Scientist: The target is a PEP-CTERM protein-sorting domain-containing protein from Sphingomonadales.

Target sequence: MMKIKMLAFAAATAMATPASAATYIVNVSGNGVSATGSIETDGTLGLLARANVLDWQFNLTDVGGSFLINGPSNSQLLFFNAPALTATATGLFFDFSGSGAVLFQNPQVGSTINFLCYTGSALCGGSYNRISITVQNFGGGISQAGVQQIATAAAVPEPTAWAMMIAAVGMAGGALRRRRAVKTTVRFA

Starting minibinder: MSDSDDKLAQAFFLERQRGLRNPKLRDAFLAVLDKYSGNDYFTIEDMKKALKEFKKIEDDYDDQ

This is the structural model for those sequences.
Amino acid sequence: MMKIKMLAFAAATAMATPASAATYIVNVSGNGVSATGSIETDGTLGLLARANVLDWQFNLTDVGGSFLINGPSNSQLLFFNAPALTATATGLFFDFSGSGAVLFQNPQVGSTINFLCYTGSALCGGSYNRISITVQNFGGGISQAGVQQIATAAAVPEPTAWAMMIAAVGMAGGALRRRRAVKTTVRFA
Amino acid sequence: MSDSDDKLAQAFFLERQRGLRNPKLRDAFLAVLDKYSGNDYFTIEDMKKALKEFKKIEDDYDDQ
Repeated sequence: MMKIKMLAFAAATAMATPASAATYIVNVSGNGVSATGSIETDGTLGLLARANVLDWQFNLTDVGGSFLINGPSNSQLLFFNAPALTATATGLFFDFSGSGAVLFQNPQVGSTINFLCYTGSALCGGSYNRISITVQNFGGGISQAGVQQIATAAAVPEPTAWAMMIAAVGMAGGALRRRRAVKTTVRFA
Repeated sequence: MSDSDDKLAQAFFLERQRGLRNPKLRDAFLAVLDKYSGNDYFTIEDMKKALKEFKKIEDDYDDQ
């Protein structure tokens, strides 16, 4: 019984867990504007659509002041044109080189408009490749290029996350010890 | 994105902003946008349709 190694493989397969709702922290600033807050998804990893985003909250600031976007209670979320938002275990990523946009907008405050928009195209005010933030009709943009991380996954490790982190460190250590195997492929014929 | 799609997207955004800033048009414009709020994506074709609806709302208001 002690000579059989097959039992070691069964423990490794028990590390998978079902997806659950995920929270991503937004913190960006530049050019006189800023956005801080969070986005909650249904836990789907990979390319996201509108239905995968459950809630959002942002404190937006610019030269005109600040405004709280508070989820569906005072704002709309619109995904425009083409997919561009990707979720991973570490964060949310937006493809600023594509034609899509993701707009969080409060349209209901007097004659003013407040919004946060991620766009690779002209969809949110005519400039490509930017994060656009508008508070009380003032605003600014933060230039971006290519695929960029726009939010960081909240640190809520489950017990299996600890096991996966330990296993990943172990596998990385093993791989590093063998990465030099291909350096001497010289043939003398 | 084509040049014409870019111009359409700009026109849609500007017209949307204009209507949402006008208290007399805002609720009707929001109702148009809400028709698309359940879609995975608000497509270029959806923007064309929404622009037509925005213009109709403006025309109906001007006829009052």

Colleague: Every structure and binding outcome here is computed, and none is measured.

Scientist: What is the expected affinity change for the binder's p.Asp6Glu/p.Met47Gln variant?

Colleague: An increase, so it becomes the running best. The longer Glu6, in helix 1, keeps the hydrogen bond to target Tyr128 and adds packing against it. In helix 3, Gln47 gives up target Leu123 but stays against Phe80, and its amide hydrogen-bonds to Asn81. Either substitution could be responsible.

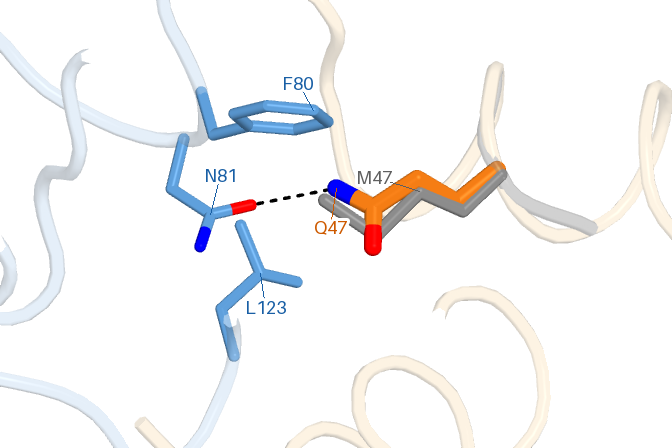
Binder p.Met47Gln beside target Phe80, Asn81 and Leu123, with the old side chain gray, the new one orange and target residues blue. Throughout, dashed lines are the polar contacts of just the one model drawn; a bond that most other predictions lack is treated as absent in the text.

Scientist: Does the p.Met1Phe/p.Asp40Gly variant lose affinity?

Colleague: Yes, a loss is predicted, so we drop it. Phe1 meets target Ser99 as methionine did, while loop residue 40 trades packing on target Ala49 for a backbone hydrogen bond with Arg50. The pose shifts, and binder Glu6, Phe12 and Phe13 lose aromatic contacts, which may explain the cost.

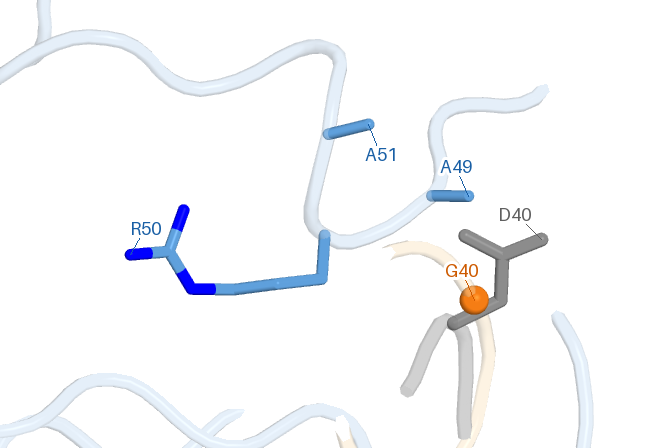
Binder p.Asp40Gly near target Ala49, Arg50 and Ala51.

Scientist: Does p.Leu20Trp/p.Leu33Gln compromise binding relative to the running best?

Colleague: Yes, in the model. Trp20 keeps target Pro107 and reaches Gln76, while Gln33 in helix 2 gains a hydrogen bond to target Gln76 and packing on Leu78. However, binder Gln17 loses its hydrogen bond to target Gln105, and binder Tyr41 leaves target Ala49. The new contacts apparently don't compensate.

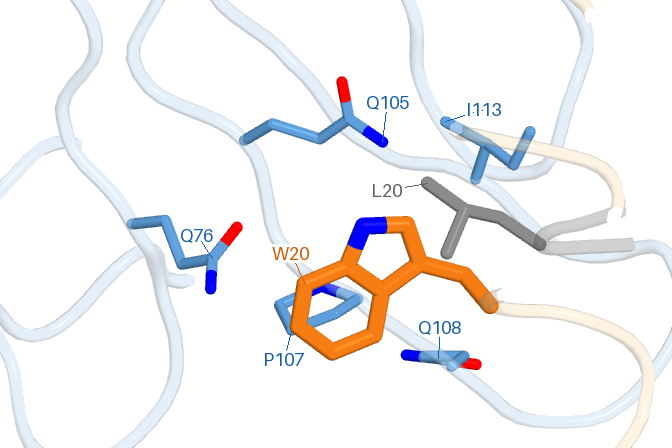
Binder p.Leu20Trp with target Gln76, Gln105 and Pro107.

Scientist: In the computational model, does p.Arg16Met/p.Asp40Gly/p.Tyr41Glu tighten or loosen the complex?

Colleague: It tightens the modelled complex, and all three carry forward. Met16 gives up arginine's hydrogen bond to target Gln105. Gly40 now pairs backbone to backbone with target Phe79. Glu41 abandons tyrosine's contacts with target Leu48, Ala49, Ala82 and Pro83, keeps Phe79, and lies against Arg50, hydrogen-bonding to its backbone. Glycine's flexibility and an acid beside arginine plausibly suit this site, though neither is isolated.

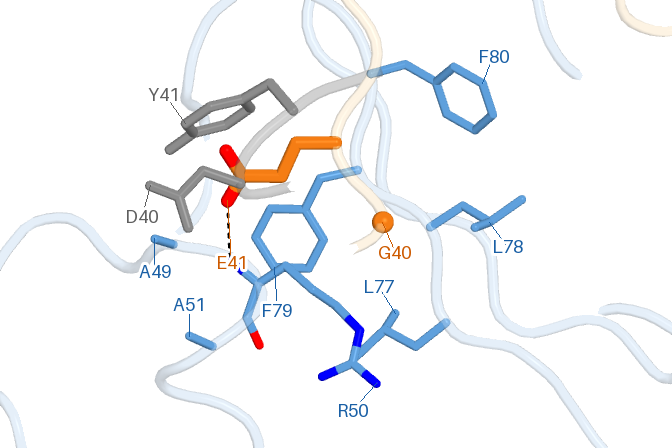
Binder p.Asp40Gly/p.Tyr41Glu with target Ala49, Arg50 and Phe79.

Scientist: How is affinity expected to change with p.Phe12Leu/p.Leu20Phe/p.Arg26Met?

Colleague: It falls sharply. The smaller Leu12 only grazes target Phe80, where phenylalanine packed. Met26 loses arginine's contact with target Gln108. Phe20 keeps target Pro107 and adds Gln105. The lost packing may matter most, but the effects can't be separated.

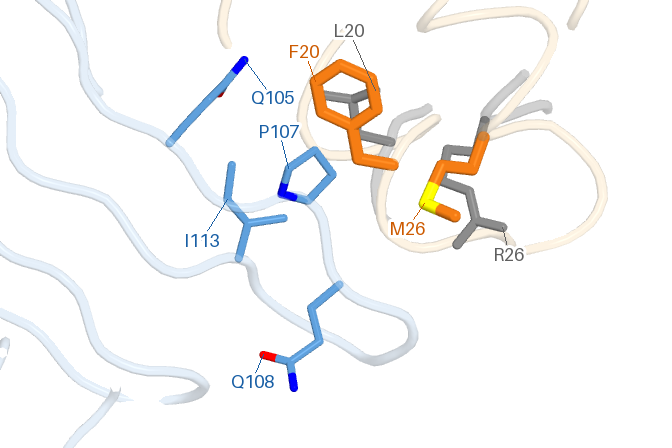
Binder p.Leu20Phe/p.Arg26Met near target Gln105, Pro107 and Gln108.

Scientist: Does p.Met16Leu/p.Thr43Leu cost affinity?

Colleague: Yes, the predicted loss is large. Met16 brushed target Leu78, Leu103 and Gln105, whereas Leu16 brushes only Gln105. Loop position 43 skims target Asn81 either way. Such faint contacts don't explain the drop.

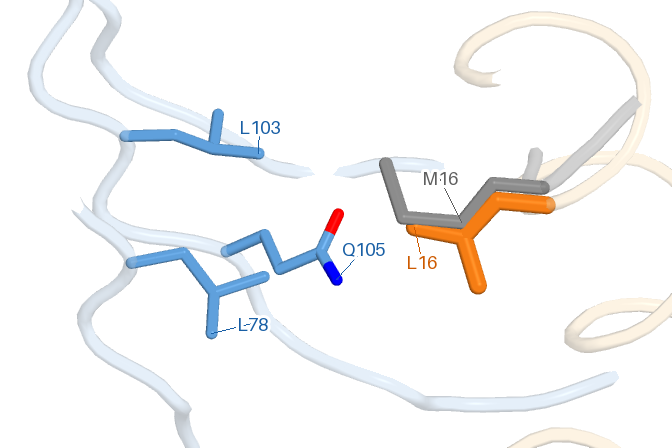
Binder p.Met16Leu facing target Leu78, Leu103 and Gln105.

Scientist: Is binding compromised by p.Ala28Ser/p.Phe42Met?

Colleague: No, it's a predicted improvement and the new running best. Position 28, in helix 2, has no lasting target contact before or after. Met42 loses phenylalanine's contact with target Leu78 but keeps the Phe80 packing and the backbone hydrogen bonds with Phe79 and Asn81. An aromatic ring seems unnecessary here, though the contacts don't account for the gain.

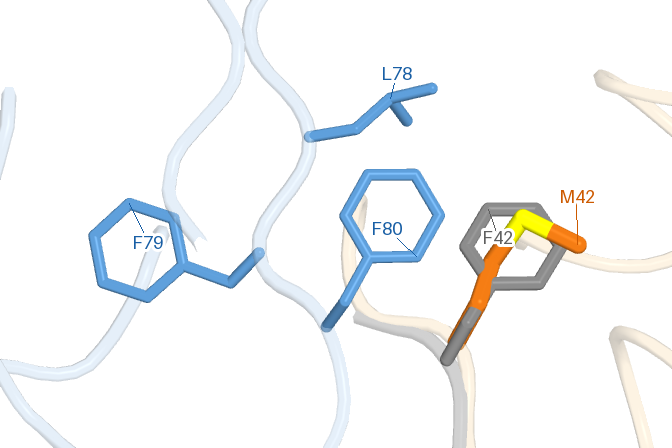
Binder p.Phe42Met beside target Leu78, Phe79 and Phe80.

Scientist: Does p.Glu6Val/p.Phe13Ala/p.Arg26Gln tighten or loosen the modelled complex?

Colleague: It loosens it greatly. Phe13 lay against target Leu103, Phe115, Leu123, Cys124 and Gly125; alanine reaches only Leu123. Val6 loses packing on target Ser121 and Tyr128 and a hydrogen bond to Ala122's backbone. Gln26 loses arginine's hydrogen bonds to the backbone of target Pro107 and Gly110. Uncovering the hydrophobic patch probably hurts, but it isn't the only loss.

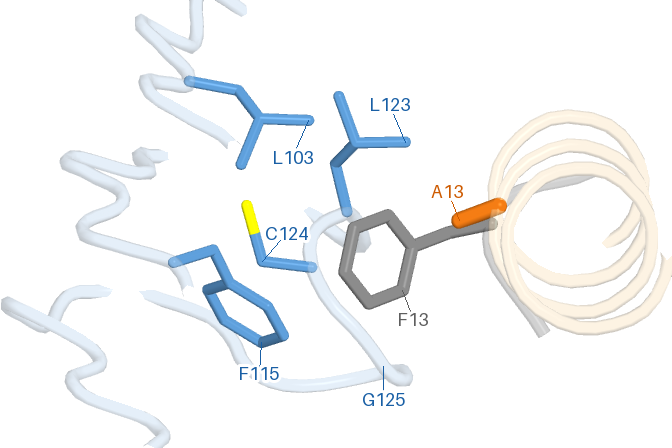
Binder p.Phe13Ala with target Leu103, Phe115, Leu123, Cys124 and Gly125.

Scientist: What affinity change is expected from p.Glu41Tyr/p.Lys52Glu?

Colleague: A decrease. The restored Tyr41 spreads along target Phe79 through Pro83 but leaves Arg50, and binder Gly40 loses its backbone bond with target Phe79. Position 52, in helix 3, stays off the interface. That suggests glutamate seats the loop better, although the charge reversal at 52 could contribute.

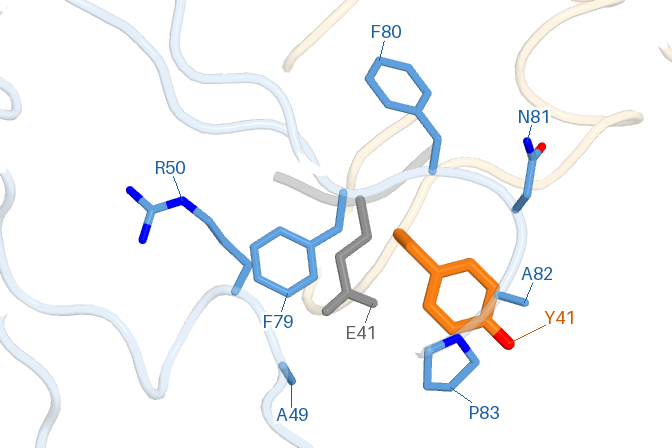
Binder p.Glu41Tyr near target Arg50, Phe79 and Pro83.

Scientist: Does the p.Met1Asn/p.Ala9Phe/p.Arg21His variant lose affinity?

Colleague: No, predicted affinity is roughly preserved, and the running best stands. Phe9 extends alanine's contact with target Leu123 to Phe80, Ala101, Ala122 and Cys124, though binder Phe13 loses that leucine. Asn1 leaves target Ser99, and His21 loses arginine's packing on target Ile113 and hydrogen bond to Asn137. Gains and losses may cancel.

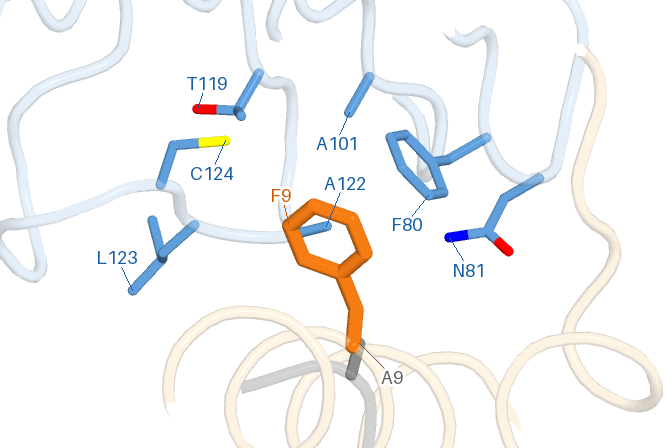
Binder p.Ala9Phe among target Phe80, Ala101, Ala122, Leu123 and Cys124.

Scientist: Does p.Met1Phe/p.Leu33Ile compromise binding?

Colleague: No, it about matches the running best in the model, and isn't kept. Phe1 adds target Asn81 and Ser121 to its Ser99 contact. Ile33 rests on target Leu78, where leucine only skimmed Gln76 and Gln105. Binder Phe13 loses target Gly125, and the extra packing brings no evident benefit.

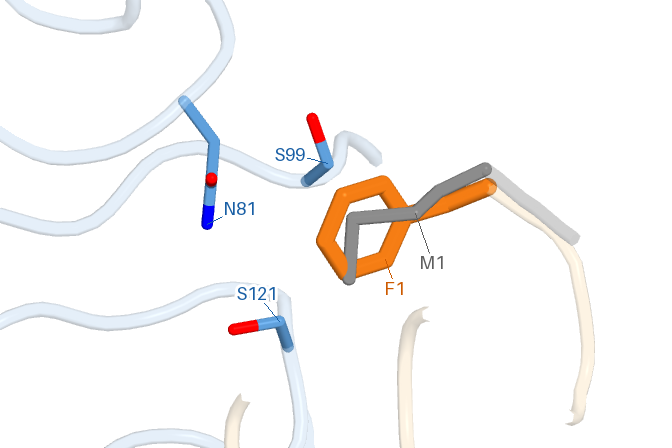
Binder p.Met1Phe with target Asn81, Ser99 and Ser121.

Scientist: Is the modelled complex tighter or looser with p.Met1Phe/p.Gln10Ala/p.Leu33Ile?

Colleague: Neither, so the running best stays. Phe1 and Ile33 repeat their contacts, while position 10 moves from target Gly126 to Ala122. Comparison with the previous round suggests that binder Gln10's polar side chain contributes little.

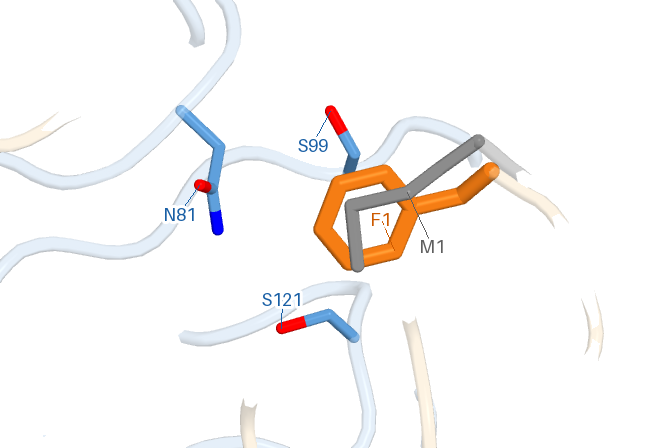
Binder p.Met1Phe beside target Asn81, Ser99 and Ser121.

Scientist: What is the expected affinity change for p.Phe12Ala/p.Gly40Asp?

Colleague: A large decrease. Ala12 no longer reaches target Phe80. Asp40 loses glycine's backbone bond with target Phe79, and binder Glu41 moves its hydrogen bond from the backbone of target Arg50 to that of Ala82. Helix packing and loop seating both appear to suffer.

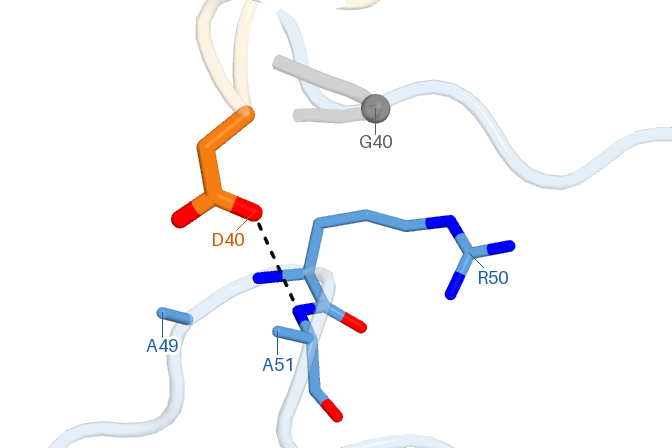
Binder p.Gly40Asp near target Ala49, Arg50 and Ala51, with the old binder laid onto the new pose.

Scientist: Is affinity lost with p.Glu6Gln/p.Arg26Pro?

Colleague: Yes, according to the prediction. Gln6 keeps glutamate's contacts with target Ser121, Ala122 and Tyr128. Pro26 loses arginine's whole hold on target Pro107, Gln108 and Gly110. Proline cannot donate hydrogen bonds and may disturb helix 2, making it the likelier cause.

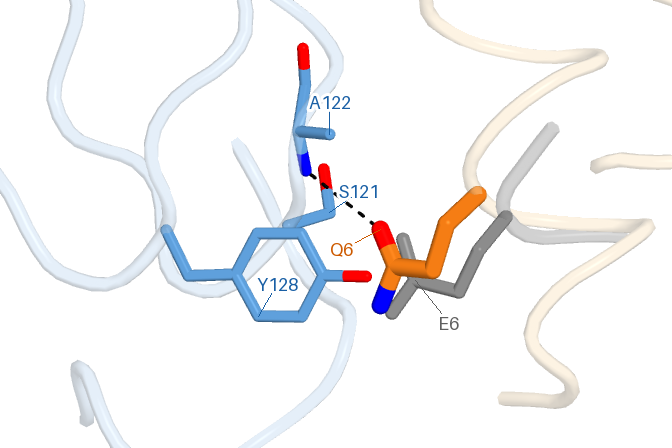
Binder p.Glu6Gln with target Ser121, Ala122 and Tyr128.

Scientist: Does p.Phe12Tyr/p.Gln47Arg compromise binding relative to the running best?

Colleague: Yes, it is predicted to be far worse, and the model can't place the binder reliably. Phe12 and Gln47 both touched target Phe80, and Gln47 hydrogen-bonded to Asn81. An added hydroxyl or a long, charged side chain might fit poorly there, but no dependable contacts show it.

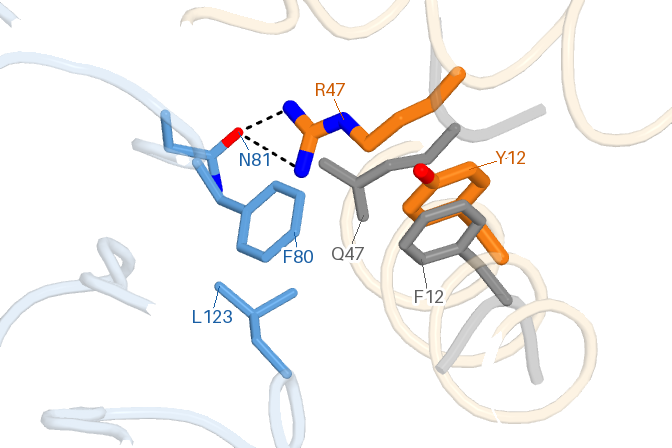
Binder p.Phe12Tyr/p.Gln47Arg near target Phe80, Asn81 and Leu123.

Scientist: Which design is best overall?

Colleague: The one from round seven, carrying p.Asp6Glu/p.Arg16Met/p.Ala28Ser/p.Asp40Gly/p.Tyr41Glu/p.Phe42Met/p.Met47Gln. It is predicted to bind far better than the start, with a confidently modelled interface.

Final sequence: MSDSDEKLAQAFFLEMQRGLRNPKLRDSFLAVLDKYSGNGEMTIEDQKKALKEFKKIEDDYDDQ

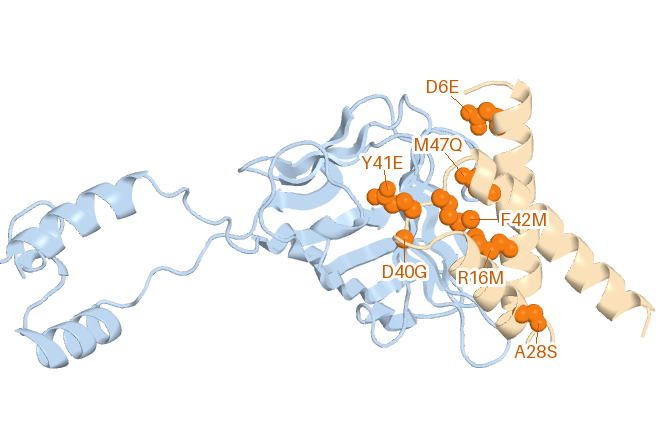
The whole final complex, target pale blue and binder pale orange, with side chains that differ from the start as orange spheres.

Scientist: What does this target want from a binder?

Colleague: The predictions favor aromatic packing from helix 1: Phe12 on target Phe80, and Phe13 on the patch formed by target Leu103, Phe115 and Leu123. They favor a loop of flexible Gly40, acidic Glu41 and hydrophobic Met42, which hydrogen-bonds to the backbone of target Arg50, Phe79 and Asn81. Around these sit long polar side chains: Glu6 at target Tyr128, Arg26 at the target's Pro107 loop, and Gln47 at target Asn81.

Binder positions 1, 10 and 33 look tolerant of some change, and extra bulk alone brings no reliable gain. The predictions argue against replacing Phe12, Phe13 or Arg26, enlarging Leu20, putting leucine at 16, or undoing the Gly40–Glu41 pair. Since substitutions always came in groups, each preference remains an inference.